# Designing a minibinder against HARBI1

The binder covers an exposed strand edge on its target, the putative nuclease HARBI1 from Acalyptratae, along with a neighbouring hydrophobic patch and the loops around them. None of the binders described here has been made or tested, and all structures and binding effects are computed predictions.

Target sequence: MNEFQVRQYINGFESLGFPQVLGAIDGCHIEVRPAEEDAVDYYNYKGWYSTVLLALVDARCRFIYINVGSPGRCNDSSIFESSYLKSQLAQSSLFKDMSRQIWSINVPVVLLGDSAFKLDEHLMKPYPFCVNQPSDKKKFNFLFSRNVEEWWRMLSVI

Starting binder, 88 residues: RRARLRALLNSTGAGNPVLRKLIEEIQKAMAEDDDDDDLTEDIINVILKAFDEDPDFFKNHTLTIFIKWDDDDDDDDDSVKVLLHVHN

This is the structural model for those sequences.
Amino acid sequence: MNEFQVRQYINGFESLGFPQVLGAIDGCHIEVRPAEEDAVDYYNYKGWYSTVLLALVDARCRFIYINVGSPGRCNDSSIFESSYLKSQLAQSSLFKDMSRQIWSINVPVVLLGDSAFKLDEHLMKPYPFCVNQPSDKKKFNFLFSRNVEEWWRMLSVI
Amino acid sequence: RRARLRALLNSTGAGNPVLRKLIEEIQKAMAEDDDDDDLTEDIINVILKAFDEDPDFFKNHTLTIFIKWDDDDDDDDDSVKVLLHVHN
Repeated sequence: MNEFQVRQYINGFESLGFPQVLGAIDGCHIEVRPAEEDAVDYYNYKGWYSTVLLALVDARCRFIYINVGSPGRCNDSSIFESSYLKSQLAQSSLFKDMSRQIWSINVPVVLLGDSAFKLDEHLMKPYPFCVNQPSDKKKFNFLFSRNVEEWWRMLSVI
Repeated sequence: RRARLRALLNSTGAGNPVLRKLIEEIQKAMAEDDDDDDLTEDIINVILKAFDEDPDFFKNHTLTIFIKWDDDDDDDDDSVKVLLHVHN
């Protein structure tokens, strides 16, 4: 991934009202048949055997990063924390030079995650629902859900 | 067909028969697909099939796939690239 690609992805989300966003990230459990000696590692919290597919989707709902093979026992946050994607966001000079000042705050390049992810320097998540939630937070939650849901829909058609 | 593509292995595992077969199947899927959405689904299905066929290989490996989309190119030469990175 190079500087021009990252700018294209950021511009896509900025046109939707989300500055500094590289993509939306989520995990999906995919059914597998593990070897007997490994089965415990793949048994997920839903009661079946899986590997986790962690995907990053751009503003046009295209997959730009896919990480697969984590055992189904792992949760999305732990998979992201140990992922190649996280290491690149934290360590690559490419992303360090792309921080931008927004409302007097220096904002790095970030991902959008769901509530299952931990807050991180490079990961934002939807605001909690409340009765008096500002409209920009409601718009943020709607757009986040739409982008992630569309790539899941494509996977489920298979 | 837009997806004239290169699947690249960026690990020292280029001689590995399992990875070589996986790359060949991804390249075949990329050559057969016309739709950007179908391409991603087909690549994922190839990976999942490989996982089912050789689970011992995948118990110690995680695959990372980068897909480069070229949105600003007006000519018909496709520049969608797939990079596979194998991790322990």

The binder's second strand pairs with the target's edge through backbone hydrogen bonds, from binder Leu63, Ile65 and Ile67 to target Val68, Ile66 and Ile64. Its second helix lies across target Ile30, Leu53 and Phe63, while the loop after the paired strand reaches target Arg60 and Arg62. Each design is made from, and compared with, the best one so far, called the baseline. Substitutions carry forward only when they improve on it.

1. Is complex formation predicted to be favoured or disfavoured by Ile67→Leu? Neither; modelled formation is about the same, so the starting binder remains the baseline. On the paired strand, both residues make a backbone hydrogen bond with target Ile64. Leucine adds packing against target Phe63, Ile64 and Ile66 without evident benefit, which suggests that the backbone does the main work here.

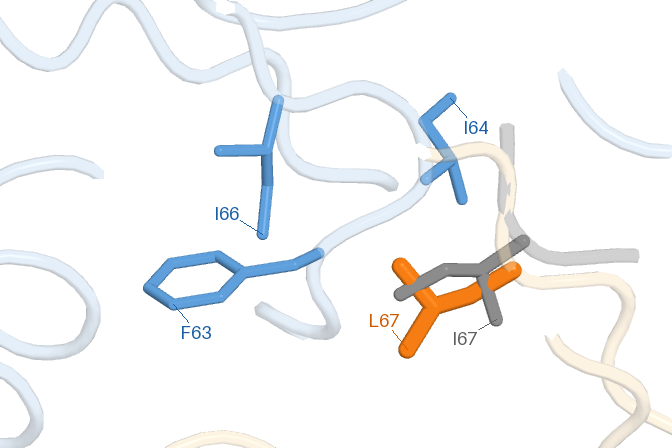
Ile67→Leu beside target Phe63, Ile64 and Ile66, with the old side chain in gray, the new one in orange and target residues in blue. The close-ups each come from a single predicted structure, whose polar contacts are dashed; the text follows the consensus of the predictions, so the two can differ.

2. True or false: Trp69→Gly strengthens predicted binding to the target? False; predicted binding gets weaker, and tryptophan stays. From the binder's loop, Trp69 rests against target Arg62 and hydrogen-bonds to the backbone of target Phe63. With glycine, the binder cannot be placed reliably. Removing the side chain probably costs an anchor and makes the loop more flexible.

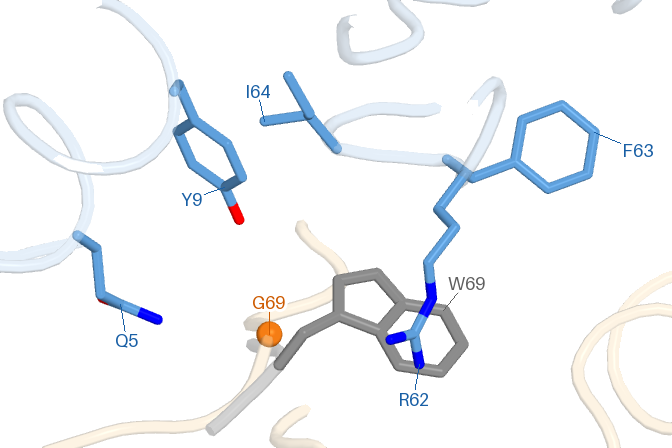
Trp69→Gly with target Tyr9, Arg62, Phe63 and Ile64.

3. Can you tell how predicted binding shifts, if at all, with Phe58→Leu and Ile67→Tyr together? It is computed to hardly shift, and neither substitution is kept. Position 58, in the binder's third helix, only grazes target Tyr42 and Gly69 with either side chain. Binder Tyr67 retains the backbone bond and adds contact with target Phe63, Ile64 and Ile66, while binder Asp78 gains a salt bridge to target Arg60. The separate effects of the two substitutions cannot be told apart.

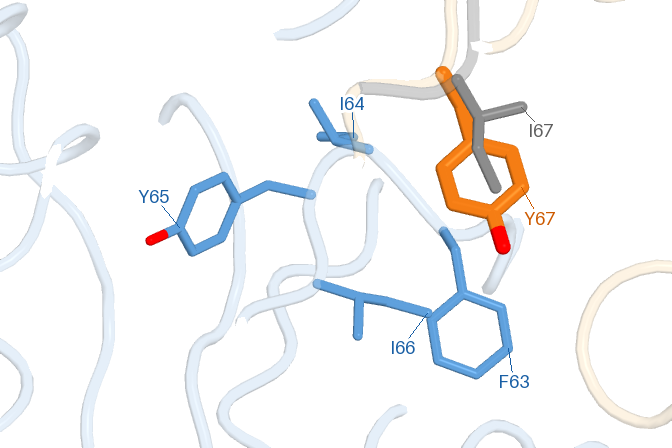
Ile67→Tyr with target Phe63, Ile64, Tyr65 and Ile66.

4. Is complex formation expected to be favoured or disfavoured by Glu41→Val? Neither; the prediction is essentially unaffected, and the baseline stands. Glu41, in the binder's second helix, has no lasting contact with the target, whereas valine meets target Met154 and Ile158. A new hydrophobic contact is evidently no guarantee of improvement.

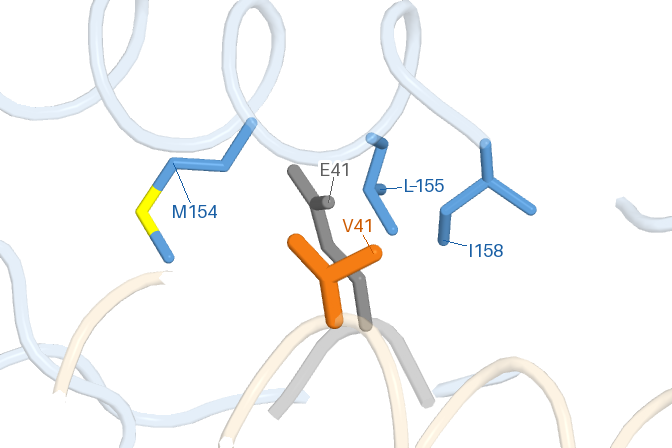
Glu41→Val with target Met154, Leu155 and Ile158.

5. True or false: Asp71→Phe strengthens modelled binding? False; modelled binding weakens, and the substitution is dropped. Asp71, in the binder's loop, forms salt bridges with target Arg60 and Arg62, while the phenylalanine design has no dependable bound arrangement. A bulky nonpolar ring may be poorly suited to these charged surroundings.

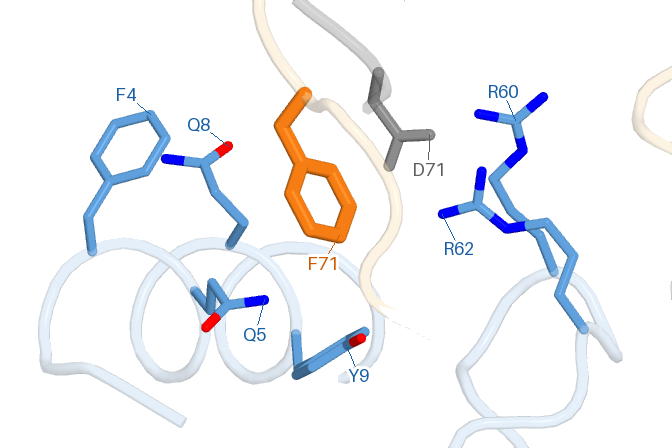
Asp71→Phe with target Gln8, Tyr9, Arg60 and Arg62.

6. How does predicted binding shift, if at all, with Thr64→Glu? It shifts upward in the prediction, and this design becomes the baseline. On the binder's paired strand, threonine touches target Tyr65 and hydrogen-bonds to target Asn67. Glutamate lies against target Tyr65, Asn67, Ser83 and Tyr84, with hydrogen bonds to Tyr65 and the backbone of Tyr84. Its longer reach probably lets the carboxylate, a good hydrogen-bond acceptor, tie the strand to this target loop. Nearby, binder Leu83 gains contact with target Tyr84 as binder His87 loses it.

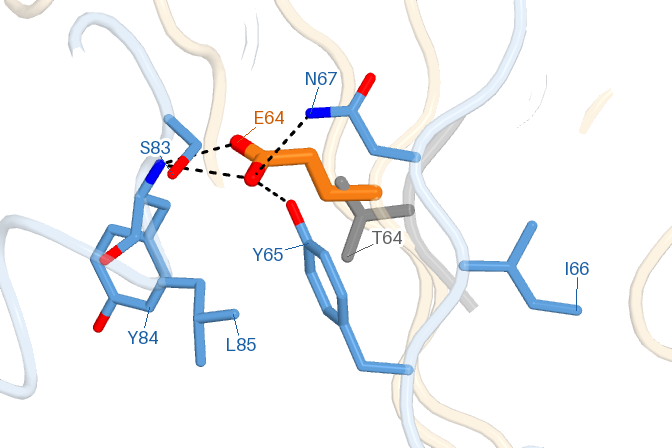
Thr64→Glu with target Tyr65, Asn67, Ser83, Tyr84 and Leu85.

7. Is modelled complex formation favoured or disfavoured by Glu64→Tyr? It is predicted to be strongly disfavoured, so glutamate stays. Binder Glu64 hydrogen-bonds to target Tyr65 and the backbone of target Tyr84, but with tyrosine no trustworthy complex emerges. The large, rigid ring presumably cannot reproduce the carboxylate's fit or bonding.

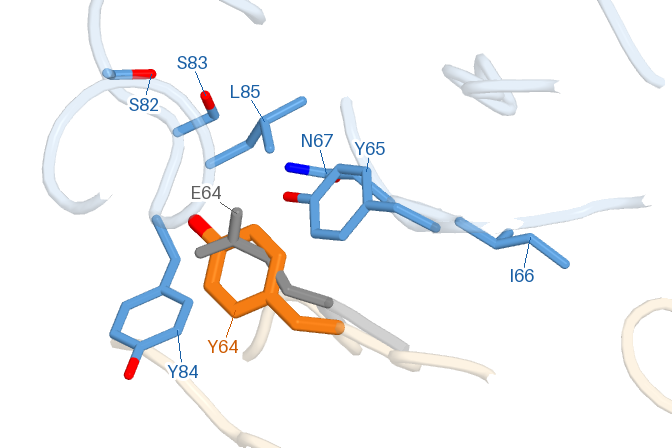
Glu64→Tyr with target Tyr65, Asn67, Ser83, Tyr84 and Leu85.

8. True or false: His85→Asn improves predicted binding? False; predicted binding is essentially unchanged, and histidine is retained. In this baseline, His85 on the binder's third strand makes no consistent contact with the target. Asparagine makes none either, so there seems little to gain or lose.

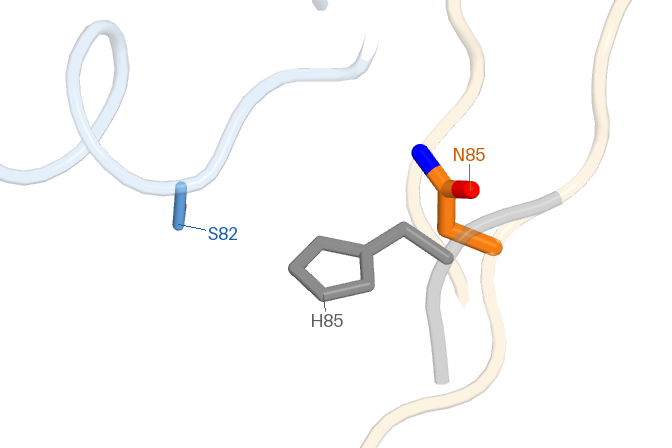
His85→Asn with target Ser82.

9. Could you say which way computed binding moves, if at all, with Asp71→Glu? Computed binding moves upward, and Glu71 joins Glu64 in the baseline. Here the aspartate hydrogen-bonds to target Gln8 and pairs with target Arg62. Glutamate, one carbon longer, forms salt bridges with target Arg60 and Arg62. The extra reach may help, although contacts also change elsewhere: binder Phe51 trades target Val68 and Gly69 for Val32.

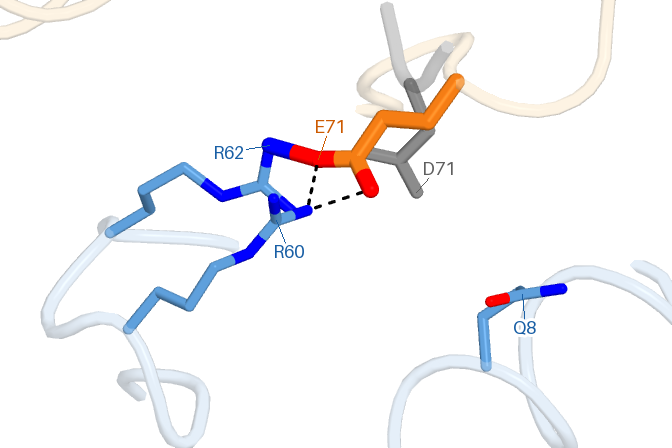
Asp71→Glu with target Gln8, Arg60 and Arg62.

10. Is complex formation predicted to be favoured or disfavoured by Glu71→Arg? Neither; modelled formation stays about level, and the baseline keeps glutamate. Arginine reverses the charge, gives up the salt bridges to target Arg60 and Arg62, and finds no stable partner. Those bridges therefore seem dispensable and cannot alone explain glutamate's advantage over aspartate. A long, flexible, polar side chain may be what suits this loop position.

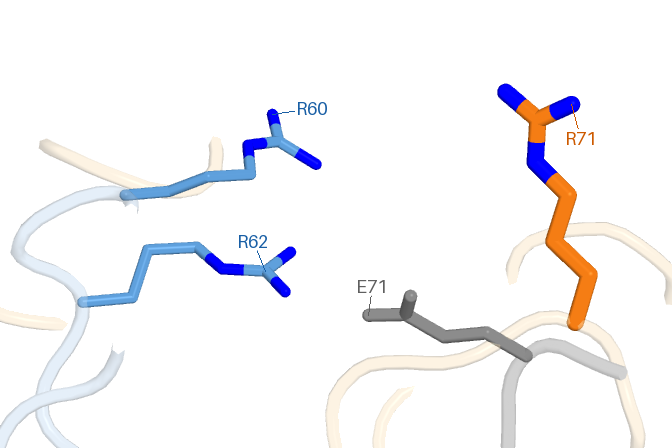
Glu71→Arg with target Arg60 and Arg62.

11. True or false: His85→Phe strengthens computed binding? False; computed binding is much the same, and the substitution is left behind. Binder His85 now leans on target Tyr84, and phenylalanine does likewise, apparently exchanging one adequate ring for another. An added contact between binder Ile44 and target Leu53 brings no clear advantage.

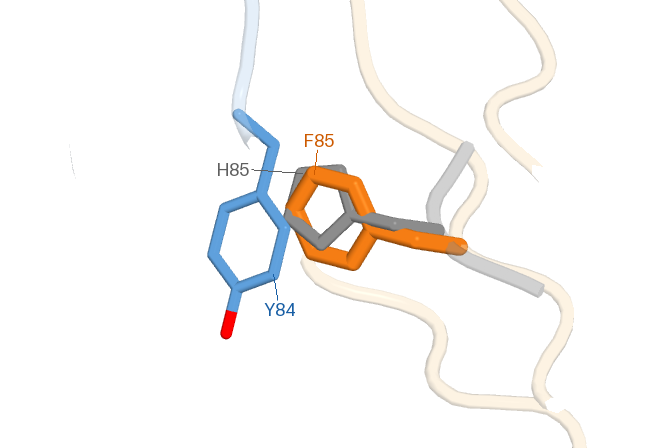
His85→Phe with target Tyr84.

12. How does predicted binding shift, if at all, with Ile67→Leu now that the binder carries Glu64 and Glu71? The prediction shows no real shift, so isoleucine remains. Both residues touch target Ile64 and bond to its backbone, and leucine also reaches target Phe63. The binder's second helix gains some contacts and loses others. Again, strand pairing seems to matter more at position 67 than the exact side chain.

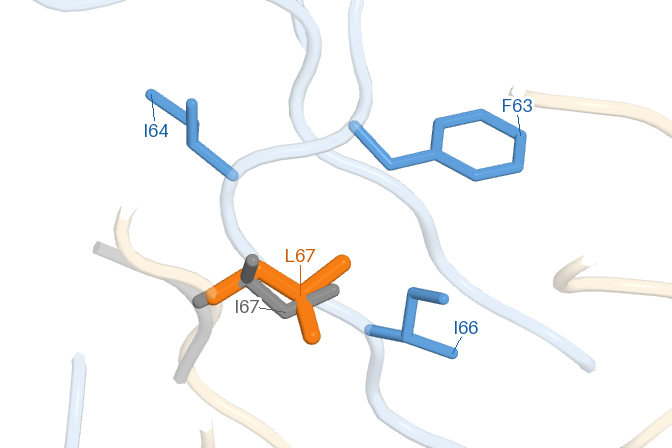
Ile67→Leu with target Phe63, Ile64 and Ile66.

13. Is complex formation expected to be favoured or disfavoured by Glu64→Leu? It is heavily disfavoured in the prediction, and the baseline holds. Binder Glu64 here hydrogen-bonds to target Tyr65 and to the backbone of target Tyr84 and Leu85. Leucine's side chain cannot form such bonds, and the binder's placement becomes uncertain. With threonine, tyrosine and leucine all trailing glutamate, the site appears to reward both reach and a compact hydrogen-bond acceptor.

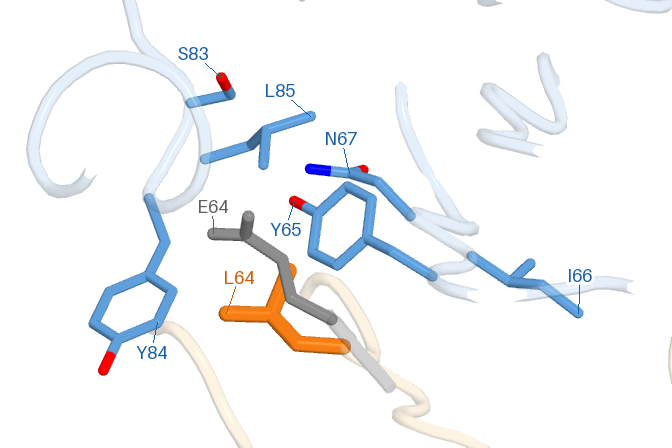
Glu64→Leu with target Tyr65, Asn67, Ser83, Tyr84 and Leu85.

14. True or false: Ile47→Leu strengthens predicted binding? False; predicted binding gets weaker, so isoleucine is kept. Both side chains reach from the binder's second helix to target Val68, and binder Phe66 even gains contact with target Met1. The contacts do not explain the decline, though the different branching of the two isomers could affect the fit.

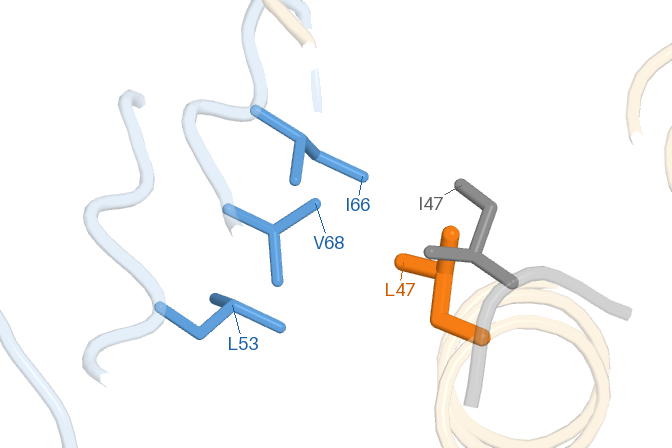
Ile47→Leu with target Leu53, Ile66 and Val68.

15. Can you tell how modelled binding shifts, if at all, with Ile44→Phe? Modelled binding rises, and Phe44 enters the baseline. In the binder's second helix, isoleucine contacts target Phe63, Ile66 and Leu155, whereas phenylalanine settles against target Cys28, Leu53 and Phe63. The broader ring plausibly fills this hydrophobic patch better. Changes along the helix may also contribute: binder Asp36 gains a salt bridge to target Arg60, and binder Thr40 a hydrogen bond to the backbone of target Cys61.

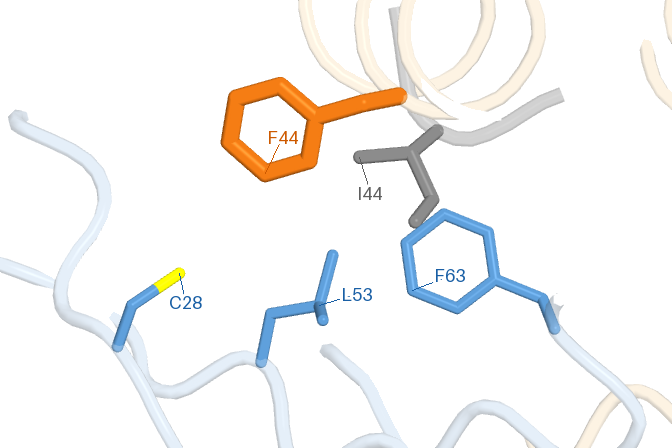
Ile44→Phe with target Cys28, Leu53 and Phe63, with the old binder laid onto the new pose.

16. Is computed complex formation favoured or disfavoured by Thr62→Gln? It is predicted to be sharply disfavoured, and threonine stays. Thr62, on the binder's paired strand, only brushes the target from Asn67 to Ser70. Glutamine hydrogen-bonds to target Asn67, Ser70 and the backbone of Val68, yet binder Asp36 loses target Arg60 and Arg62, and binder Thr40 loses its bond to target Cys61. Accommodating the longer side chain may shift the whole binder, at a cost that outweighs the local bonds.

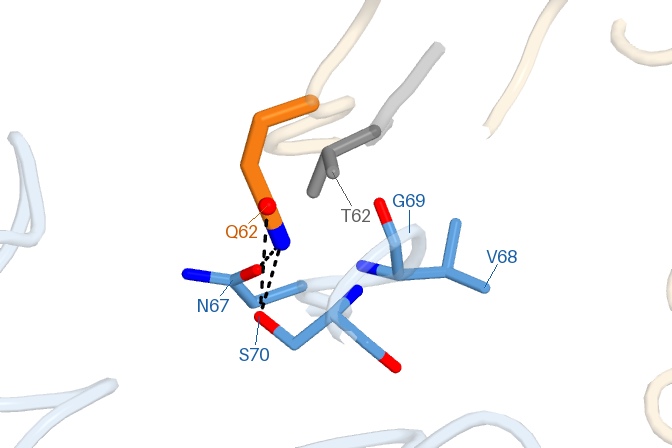
Thr62→Gln with target Asn67, Val68, Gly69 and Ser70.

17. True or false: Phe51→Tyr improves modelled binding? False; modelled binding becomes far weaker, and the substitution is discarded. Phe51, in the binder's second helix, sits against target Thr51 and Val68. Tyrosine keeps target Thr51 but exchanges Val68 for Val32. That modest change hardly accounts for so large a loss; one possibility is that the added hydroxyl is costly to bury in a mostly nonpolar spot.

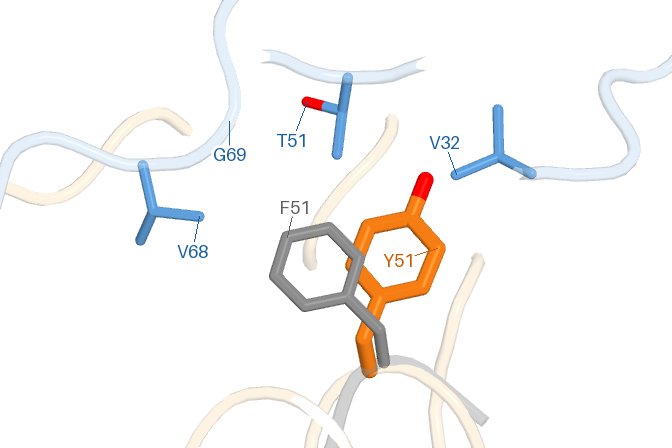
Phe51→Tyr with target Val32, Thr51, Val68 and Gly69.

18. How does predicted binding shift, if at all, with Ala31→Arg and Trp69→Tyr together? Predicted binding shifts upward, and both enter the baseline. Position 31, in the binder's first helix, has no persistent target contact before or after. Like tryptophan, binder Tyr69 rests on target Arg62 and hydrogen-bonds to the backbone of target Phe63, and it adds packing against target Phe63 and Ile64. That packing may help, but neither substitution is tried alone, so the gain belongs to the pair.

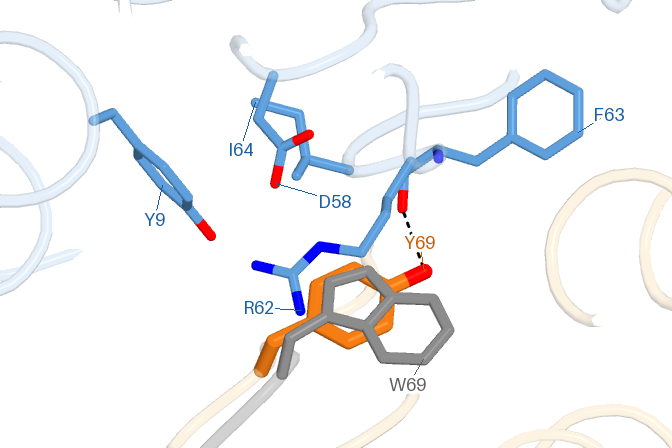
Trp69→Tyr with target Tyr9, Asp58, Arg62, Phe63 and Ile64.

Design 18 is the best overall and is predicted to bind far better than the starting binder. It carries Ala31→Arg, Ile44→Phe, Thr64→Glu, Trp69→Tyr and Asp71→Glu.

Final sequence: RRARLRALLNSTGAGNPVLRKLIEEIQKAMREDDDDDDLTEDIFNVILKAFDEDPDFFKNHTLEIFIKYDEDDDDDDDSVKVLLHVHN

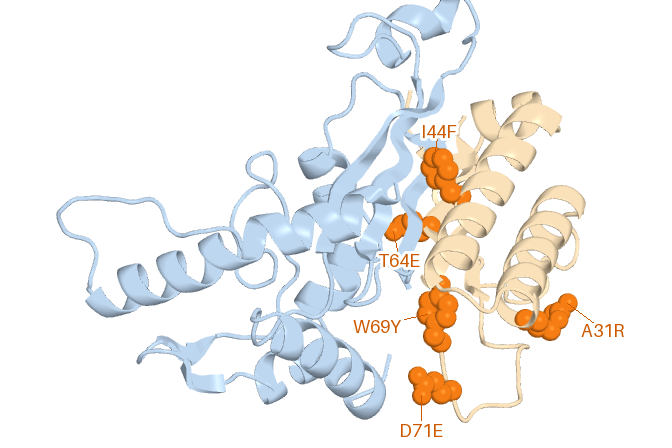
The whole final complex, with the target in pale blue, the binder in pale orange and the side chains that differ from the start as orange spheres.

For this target, the predictions favour a binder that pairs a strand with the edge running from target Ile64 to Val68 and lays a hydrophobic helix beside it. On that strand, they favour glutamate at binder position 64, reaching the backbone of target Tyr84 and Leu85, and the small threonine at 62. On the binder's helix, they favour phenylalanine at 44 and 51 and isoleucine at 47. In its loop, they favour a hydrogen-bonding aromatic residue at 69, with tyrosine alongside Arg31 faring best, and a long polar side chain of either charge at 71.

The predictions argue against tyrosine or leucine at binder position 64, glutamine at 62 and tyrosine at 51, and less severely against leucine at 47, glycine at 69 and phenylalanine at 71. The substitutions tried at 41, 58, 67 and 85 make little predicted difference, even where they add contacts.